Q: The target is Pleckstrin homology domain-containing family J member 1 from Parasitengona, possibly just one domain of it.

Target sequence: MKLNEREISDFSTGAGDKEGKIYHKTCTHGSFNHSFKERWFKLKGNLLFYYKVNEYGGINSKEPIGFYLLEDFSIQFENDASFLFAFSITFDTEPDKKHIFGCRNQQNCDEWISILQVASYQKLKSDLFDLQLKIIEKTGSNPLLGTMFFTN

Starting minibinder: QSFFFYFDFKKDKLYDLEGRPFLKDDPELFLYILINLYEMVQLLKKFIKDPLDGNEDKEVVEGKNFVILYDKKTKKIYIKNKKTGKVFTIDKSQ

Structure prediction before any mutation:
Amino acid sequence: MKLNEREISDFSTGAGDKEGKIYHKTCTHGSFNHSFKERWFKLKGNLLFYYKVNEYGGINSKEPIGFYLLEDFSIQFENDASFLFAFSITFDTEPDKKHIFGCRNQQNCDEWISILQVASYQKLKSDLFDLQLKIIEKTGSNPLLGTMFFTN
Amino acid sequence: QSFFFYFDFKKDKLYDLEGRPFLKDDPELFLYILINLYEMVQLLKKFIKDPLDGNEDKEVVEGKNFVILYDKKTKKIYIKNKKTGKVFTIDKSQ
């Protein structure tokens, strides 16, 4: 495997930009919904990893179940019978499939929505550009000019 | 496989070090780009947070996939890919 399962799993280890337990289910239009399952979610850039939560509340950070690539998606608040505070993600490639996340309180829900809404390749590029400007200001040198990154 | 990648903000295109453009339609390549972009962002954040005003003439800032070597006397910044061993210098930015 070129960019393989091991490399992606290795990347998923360590601290994320935000992480925590959220209840998750998928809902497909015109079908019965599955039950919510509690997962550990970890956001690193625009990759949202999710992990199995064992019966003791722990996770194996080296074995993500999978990840979502946060590109071409929409996010919105949801009303759900199981959770007062819920949001959903819908990917443009699967418009009939809704990912519903149940949060324990409003703050938890708002925090997740805020960080997920801006997660993108464009955000990563913008962050890198802003850091280049700061380094130029401090050192007089651009660590990325002309060889690795960015002419703007 | 590139040691680093190049992005032109005016053209909104990614290039590897051989000057080949990256395309979002290649998922494996796009994931590779995203992972390395994220790691470079984290490395530069660490470089800024670690004081550039230390007493030593040379600074080393370690990241997961890359390392920065900074020479305070010459103002030269070297970035090394830890997996490939490739190193480059940016010395004409002033």
């Amino acid at each position: 495997m070129k960019l393989n399962e091991r490399e992606i799993s290795d990347f998923s280890t360590g601290a994320g930009d935000k992480e925590g337990k959220i209840y998750h289910k998928t809902c497909t239009h015109g079908s019965f919904n599955h039950s919510f399952k509690e997962r550990w979610f970890k956001l690193k850039g625009n990759l949202l990893f999710y992990y199995k939560v064992n019966e003791y509340g722990g996770i194996n950070s080296k074995e993500p179940i999978g990840f979502y690539l946060l590109e071409d998606f929409s996010i919105q608040f949801e009303n759900d019978a199981s959770f007062l505070f819920a949001f959903s993600i819908t990917f443009d490639t699967e418009p009939d499939k809704k990912h519903i996340f149940g949060c324990r309180n409003q703050q938890n829900c708002d925090e997740w929505i805020s960080i997920l809404q801006v997660a993108s390749y464009q955000k990563l590029k913008s962050d890198l550009f802003d850091l280049q400007l700061k380094i130029i200001e401090k050192t007089g040198s651009n660590p990325l000019l002309g060889t690795m990154f960015f002419t703007n | 496989q590139s040691f680093f990648f190049y992005f032109d903000f005016k053209k909104d295109k990614l290039y590897d070090l051989e000057g080949r453009p990256f395309l979002k339609d290649d998922p494996e390549l796009f994931l590779y780009i995203l992972i390395n972009l994220y790691e470079m962002v984290q490395l530069l954040k660490k470089f800024i947070k670690d004081p550039l005003d230390g007493n030593e003439d040379k600074e080393v800032v370690e990241g997961k996939n890359f390392v920065i070597l900074y020479d305070k006397k010459t103002k030269k910044i070297y970035i090394k890919n830890k997996k490939t061993g490739k190193v480059f210098t940016i010395d004409k930015s002033q």

A: All structures and binding effects here are computed, not measured.

Q: With the starting design as the reference, what do Y6F and K86E do?

A: Predicted affinity is about the same. On the binder's first strand, Tyr6 only grazes the target's Met148 and Phe149, and Phe6 still grazes Met148. Position 86 has no steady contact with either charge, so there seems little to lose.

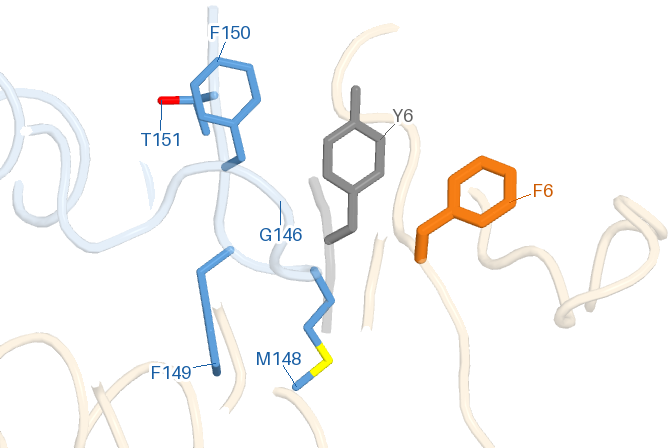
Y6F beside the target's Met148 and Phe149, with the old side chain gray, the new one orange and target residues blue. These views use one predicted model apiece and draw its polar contacts as dashes; the text goes by what most predictions agree on, which may be fewer bonds.

Q: What if Y6F comes with L31I?

A: Again, predicted affinity holds level. In the binder's first helix, Leu31 rests against the target's Leu47 and Phe67, while Ile31 meets Leu3 and Phe67, trading one hydrophobic partner for another. Phe6 touches the target's Thr151. The reference stays.

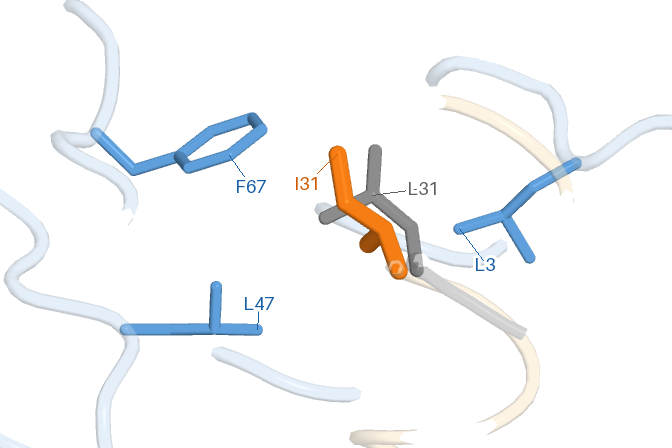
L31I with the target's Leu3, Leu47 and Phe67.

Q: How do Y38K and S93A fare?

A: Predicted affinity is far lower, and the binder cannot be placed reliably. Its helix residue Tyr38 normally sits among the target's Phe11, Lys44, Gly45 and Leu124 and hydrogen-bonds to Asp17. Lysine might pair with that aspartate but has no ring to fill the site. Binder loop residue Ser93 has no steady contact, making Y38K the likelier cause.

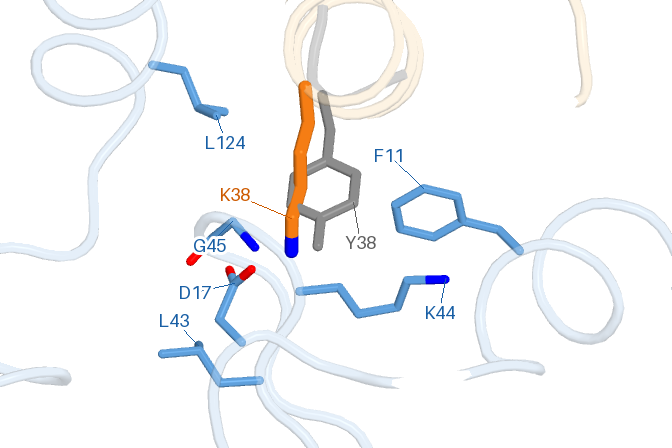
Y38K, laid onto the earlier design's pose, with the target's Phe11, Asp17, Lys44 and Leu124.

Q: What about L37Q, F47P and K83H?

A: This trial gives far lower predicted affinity and no trustworthy pose. The binder's Leu37 lies against the target's Tyr121, Leu124 and Leu128, a greasy surface ill suited to glutamine. Proline removes the ring that meets the target's Ile135 and may distort the binder's helix. Either could outweigh changing the binder's Lys83, which only brushes the target's Glu7.

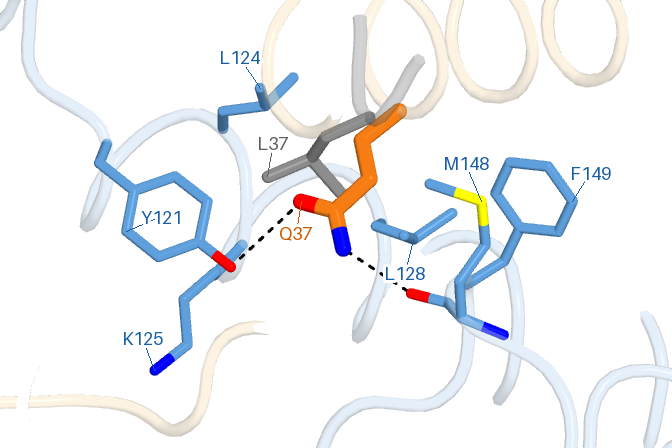
L37Q with the target's Tyr121, Leu124 and Leu128.

Q: And F9L, I35Y and L52K?

A: Predicted affinity is lower. Ile35 in the binder's helix touches the target's Leu3 and Phe11, whereas the bulkier tyrosine reaches Glu7, Ile8, Phe11 and Leu47, and the pose shifts. The other two replacements give up contacts with the target's Lys125 and Lys138. Placing a lysine near Lys138 may also bring repulsion.

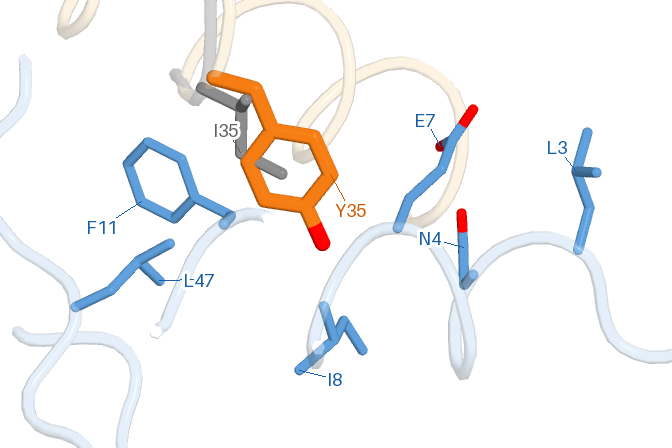
I35Y with the target's Leu3, Glu7, Ile8, Phe11 and Leu47.

Q: What happens with F3K and L31I?

A: Predicted affinity is higher, and this becomes the reference. Binder loop position 3 goes from no steady contact to skimming the target's Met1, and Ile31 again meets Leu3 and Phe67. The binder's Phe9 gains a backbone hydrogen bond to the target's Lys125 and touches Phe149. Since L31I brings no gain alongside Y6F, F3K may matter, though its faint contact does not explain how.

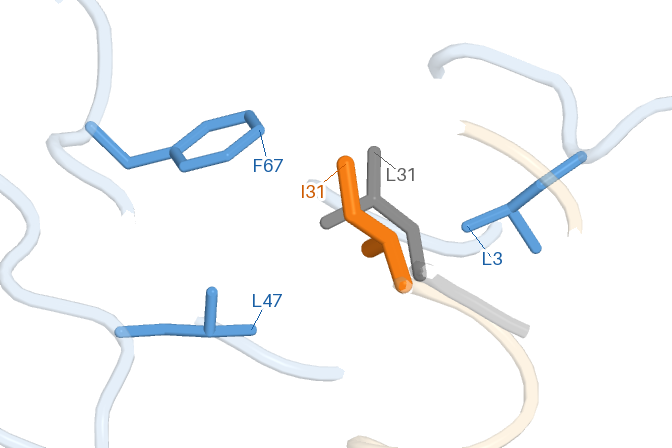
L31I among the target's Leu3, Leu47 and Phe67.

Q: From there, what do D8G and F88Q do?

A: They give lower predicted affinity. Glycine removes the hydrogen bond from the binder's Asp8 to the target's Asn152 and may loosen the first strand. Gln88, on the binder's last strand, keeps the contact with the target's Thr147 and bonds to the Gly146 backbone. However, the pose shifts, and the binder's Phe7 and Phe9 leave the target's Tyr121.

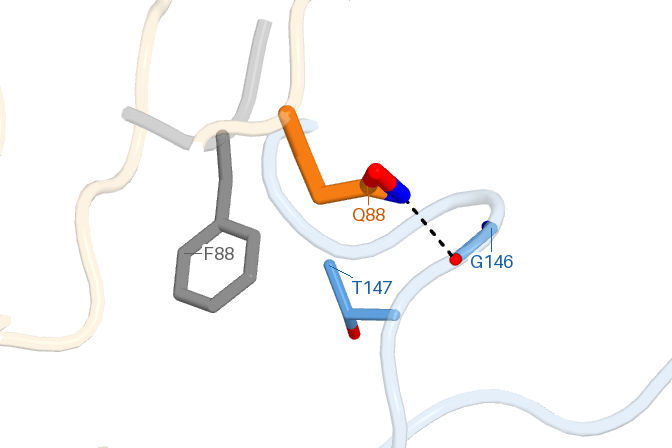
F88Q with the target's Gly146 and Thr147.

Q: How about V41L and F47M, both in the first helix?

A: The result is far lower predicted affinity. The binder's Val41 fits against the target's Asp127, Leu128 and Leu131, while leucine swaps Leu131 for Leu124, which the binder's Tyr38 no longer touches. Met47 retains the contact with the target's Ile135. Crowding at position 41 is plausible, but the replacements are not tested separately.

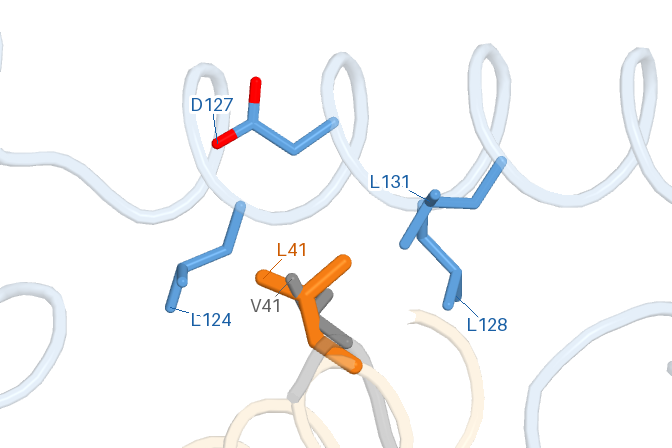
V41L with the target's Leu124, Asp127, Leu128 and Leu131.

Q: What comes of N36L and P51V?

A: Predicted affinity is higher, so both enter the reference. In the binder's helix, Asn36 touches the target's Phe149, while Leu36 just brushes Phe150. Position 51 has no steady contact before or after. Leucine may suit the aromatic surroundings, and removing proline may steady the helix, but the contacts do not settle it.

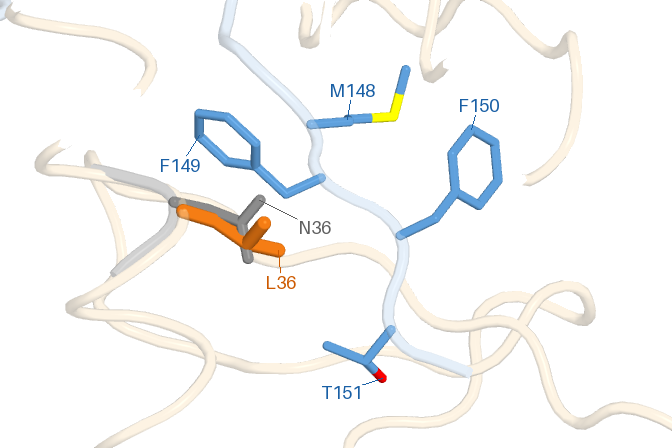
N36L with the target's Phe149 and Phe150.

Q: What is the effect of E28D, F47W and K64F?

A: Predicted affinity is lower. Glu28 in the binder's helix makes a backbone hydrogen bond to the target's Asn4, but Asp28 only skims the target's first residues. Binder loop residue Phe64 still touches the target's Asp10 but cannot form lysine's salt bridge, and Trp47 stays against Ile135. The lost polar bonds may account for the drop.

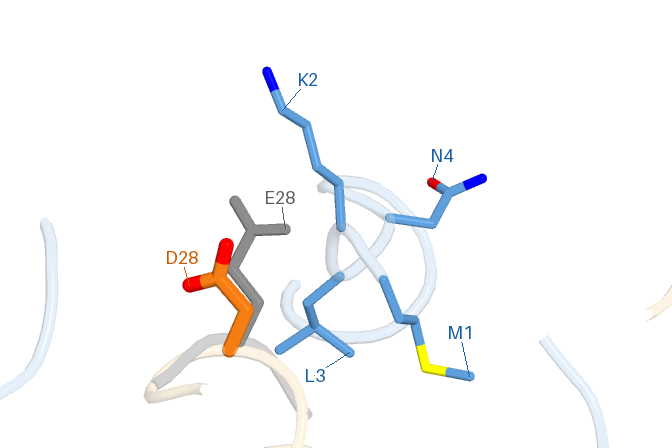
E28D with the target's Met1, Lys2, Leu3 and Asn4.

Q: What do K10Q, L14Y and F88K bring?

A: Higher predicted affinity, and a new reference. The binder's Phe88 has no steady contact at this stage, whereas lysine hydrogen-bonds to the backbone of the target's Leu144 and Thr147 and to the Thr147 side chain. Binder loop residue Gln10 settles against the target's Phe129, which Lys10 only grazes, and position 14 stays clear of the target. The binder's Phe9 also gains a backbone bond with the target's Gly146. No single replacement can take the credit.

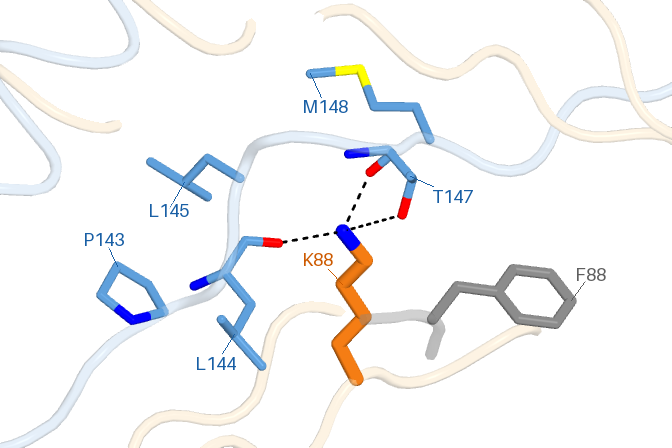
F88K, with the old binder laid onto the new pose, beside the target's Leu144 and Thr147.

Q: How does the trial with Y6L, E39L and I77T go?

A: Predicted affinity is far lower. The binder's Tyr6 now lies against the target's Thr147 and Phe149, while leucine only skims Phe149 and Thr151. Helix residue Leu39 keeps touching the target's Phe11, but Thr77, on a binder strand, loses Ser141. The pose shifts and the bond to the target's Gly146 disappears, suggesting a disturbed fit along this stretch.

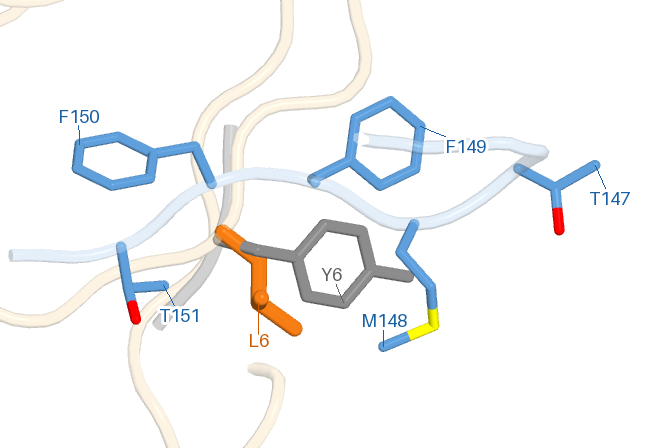
Y6L with the target's Thr147, Phe149 and Thr151.

Q: And Y6E with K88H?

A: Predicted affinity is essentially unchanged, and the reference stands. The binder's Glu6 touches the target's Thr147 and Met148, and His88 rests against Met148 without lysine's hydrogen bonds. Neither the ring at 6 nor those bonds appear essential, although the replacements could offset each other.

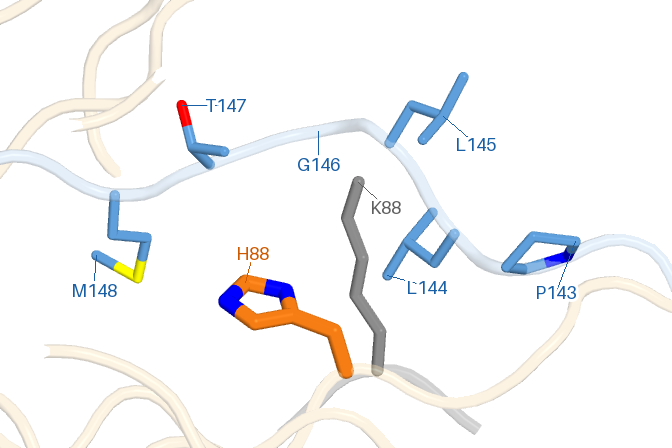
K88H with the target's Leu144, Thr147 and Met148.

Q: What about L36M, V41A and I90F?

A: Here predicted affinity is lower. The binder's Met36, like Leu36, meets the target's Phe150. On the last strand, Phe90 spreads over the target's Asn142 to Leu145, where isoleucine touches only Leu144. But Ala41 keeps only the target's Leu128, and the binder's Phe9 leaves Tyr121 and Lys125. These losses probably outweigh the broader loop contact.

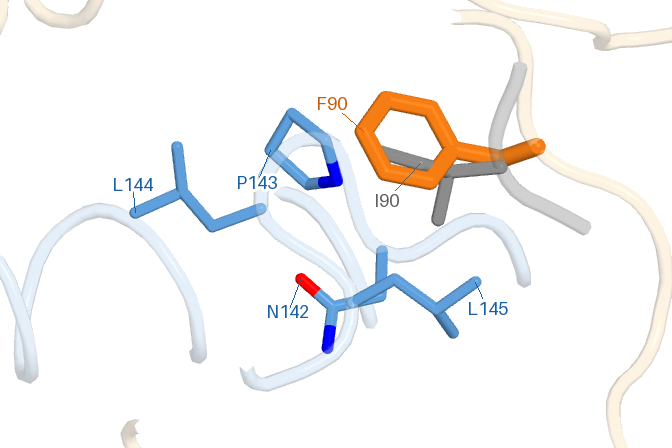
I90F with the target's Asn142, Pro143, Leu144 and Leu145.

Q: What happens with F7Y and I79Y?

A: Predicted affinity comes out lower. The binder's Tyr7 keeps the backbone pairing with the target's Met148 and the contact with Phe150, but loses Tyr121. Binder strand position 79 goes from grazing the target's Pro143 and Leu145 to touching Met148. The added hydroxyl or extra bulk may displace the binder's Phe9, which again leaves the target's Tyr121 and Lys125.

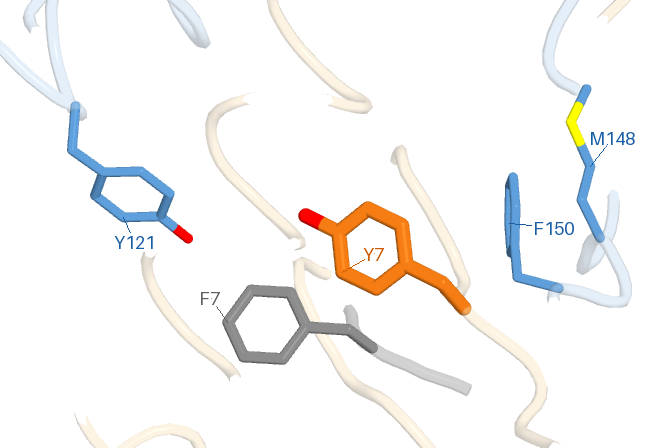
F7Y with the target's Tyr121, Met148 and Phe150.

Q: Which design is best overall?

A: The one carrying F3K, K10Q, L14Y, L31I, N36L, P51V and F88K. Its predicted affinity is far higher than the starting design's, and its interface is modelled with confidence.

Final sequence: QSKFFYFDFQKDKYYDLEGRPFLKDDPELFIYILILLYEMVQLLKKFIKDVLDGNEDKEVVEGKNFVILYDKKTKKIYIKNKKTGKVKTIDKSQ

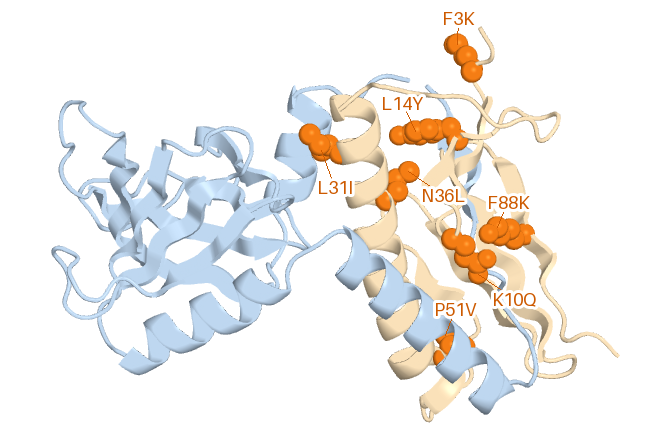
The final complex, with the target pale blue, the binder pale orange and side chains that differ from the start as orange spheres.

Q: What does this target want from a binder?

A: The predictions favor a hydrophobic helix face. The binder's Ile31 and Ile35 cover the target's patch around Ile8, while Leu37, Val41, Phe47 and Ile48 follow the target's helix from Tyr121 to Lys138. Between them, Tyr38 supplies both a ring and a hydroxyl for the target's Asp17.

They also favor a binder strand paired with the target's Gly146 to Phe150, with phenylalanines at 7 and 9 against Tyr121. At the edges, the binder's Asp12 and Lys64 form salt bridges with the target's Lys125 and Asp10. Binder positions 6 and 88 appear more tolerant, with lysine or histidine acceptable at 88.

Though each is seen only alongside other replacements, the predictions argue against polar side chains at 37, losing the ring at 38, a larger or smaller residue at 41, proline at 47, and changes that pull the binder's Phe9 away from the target's Tyr121 and Lys125.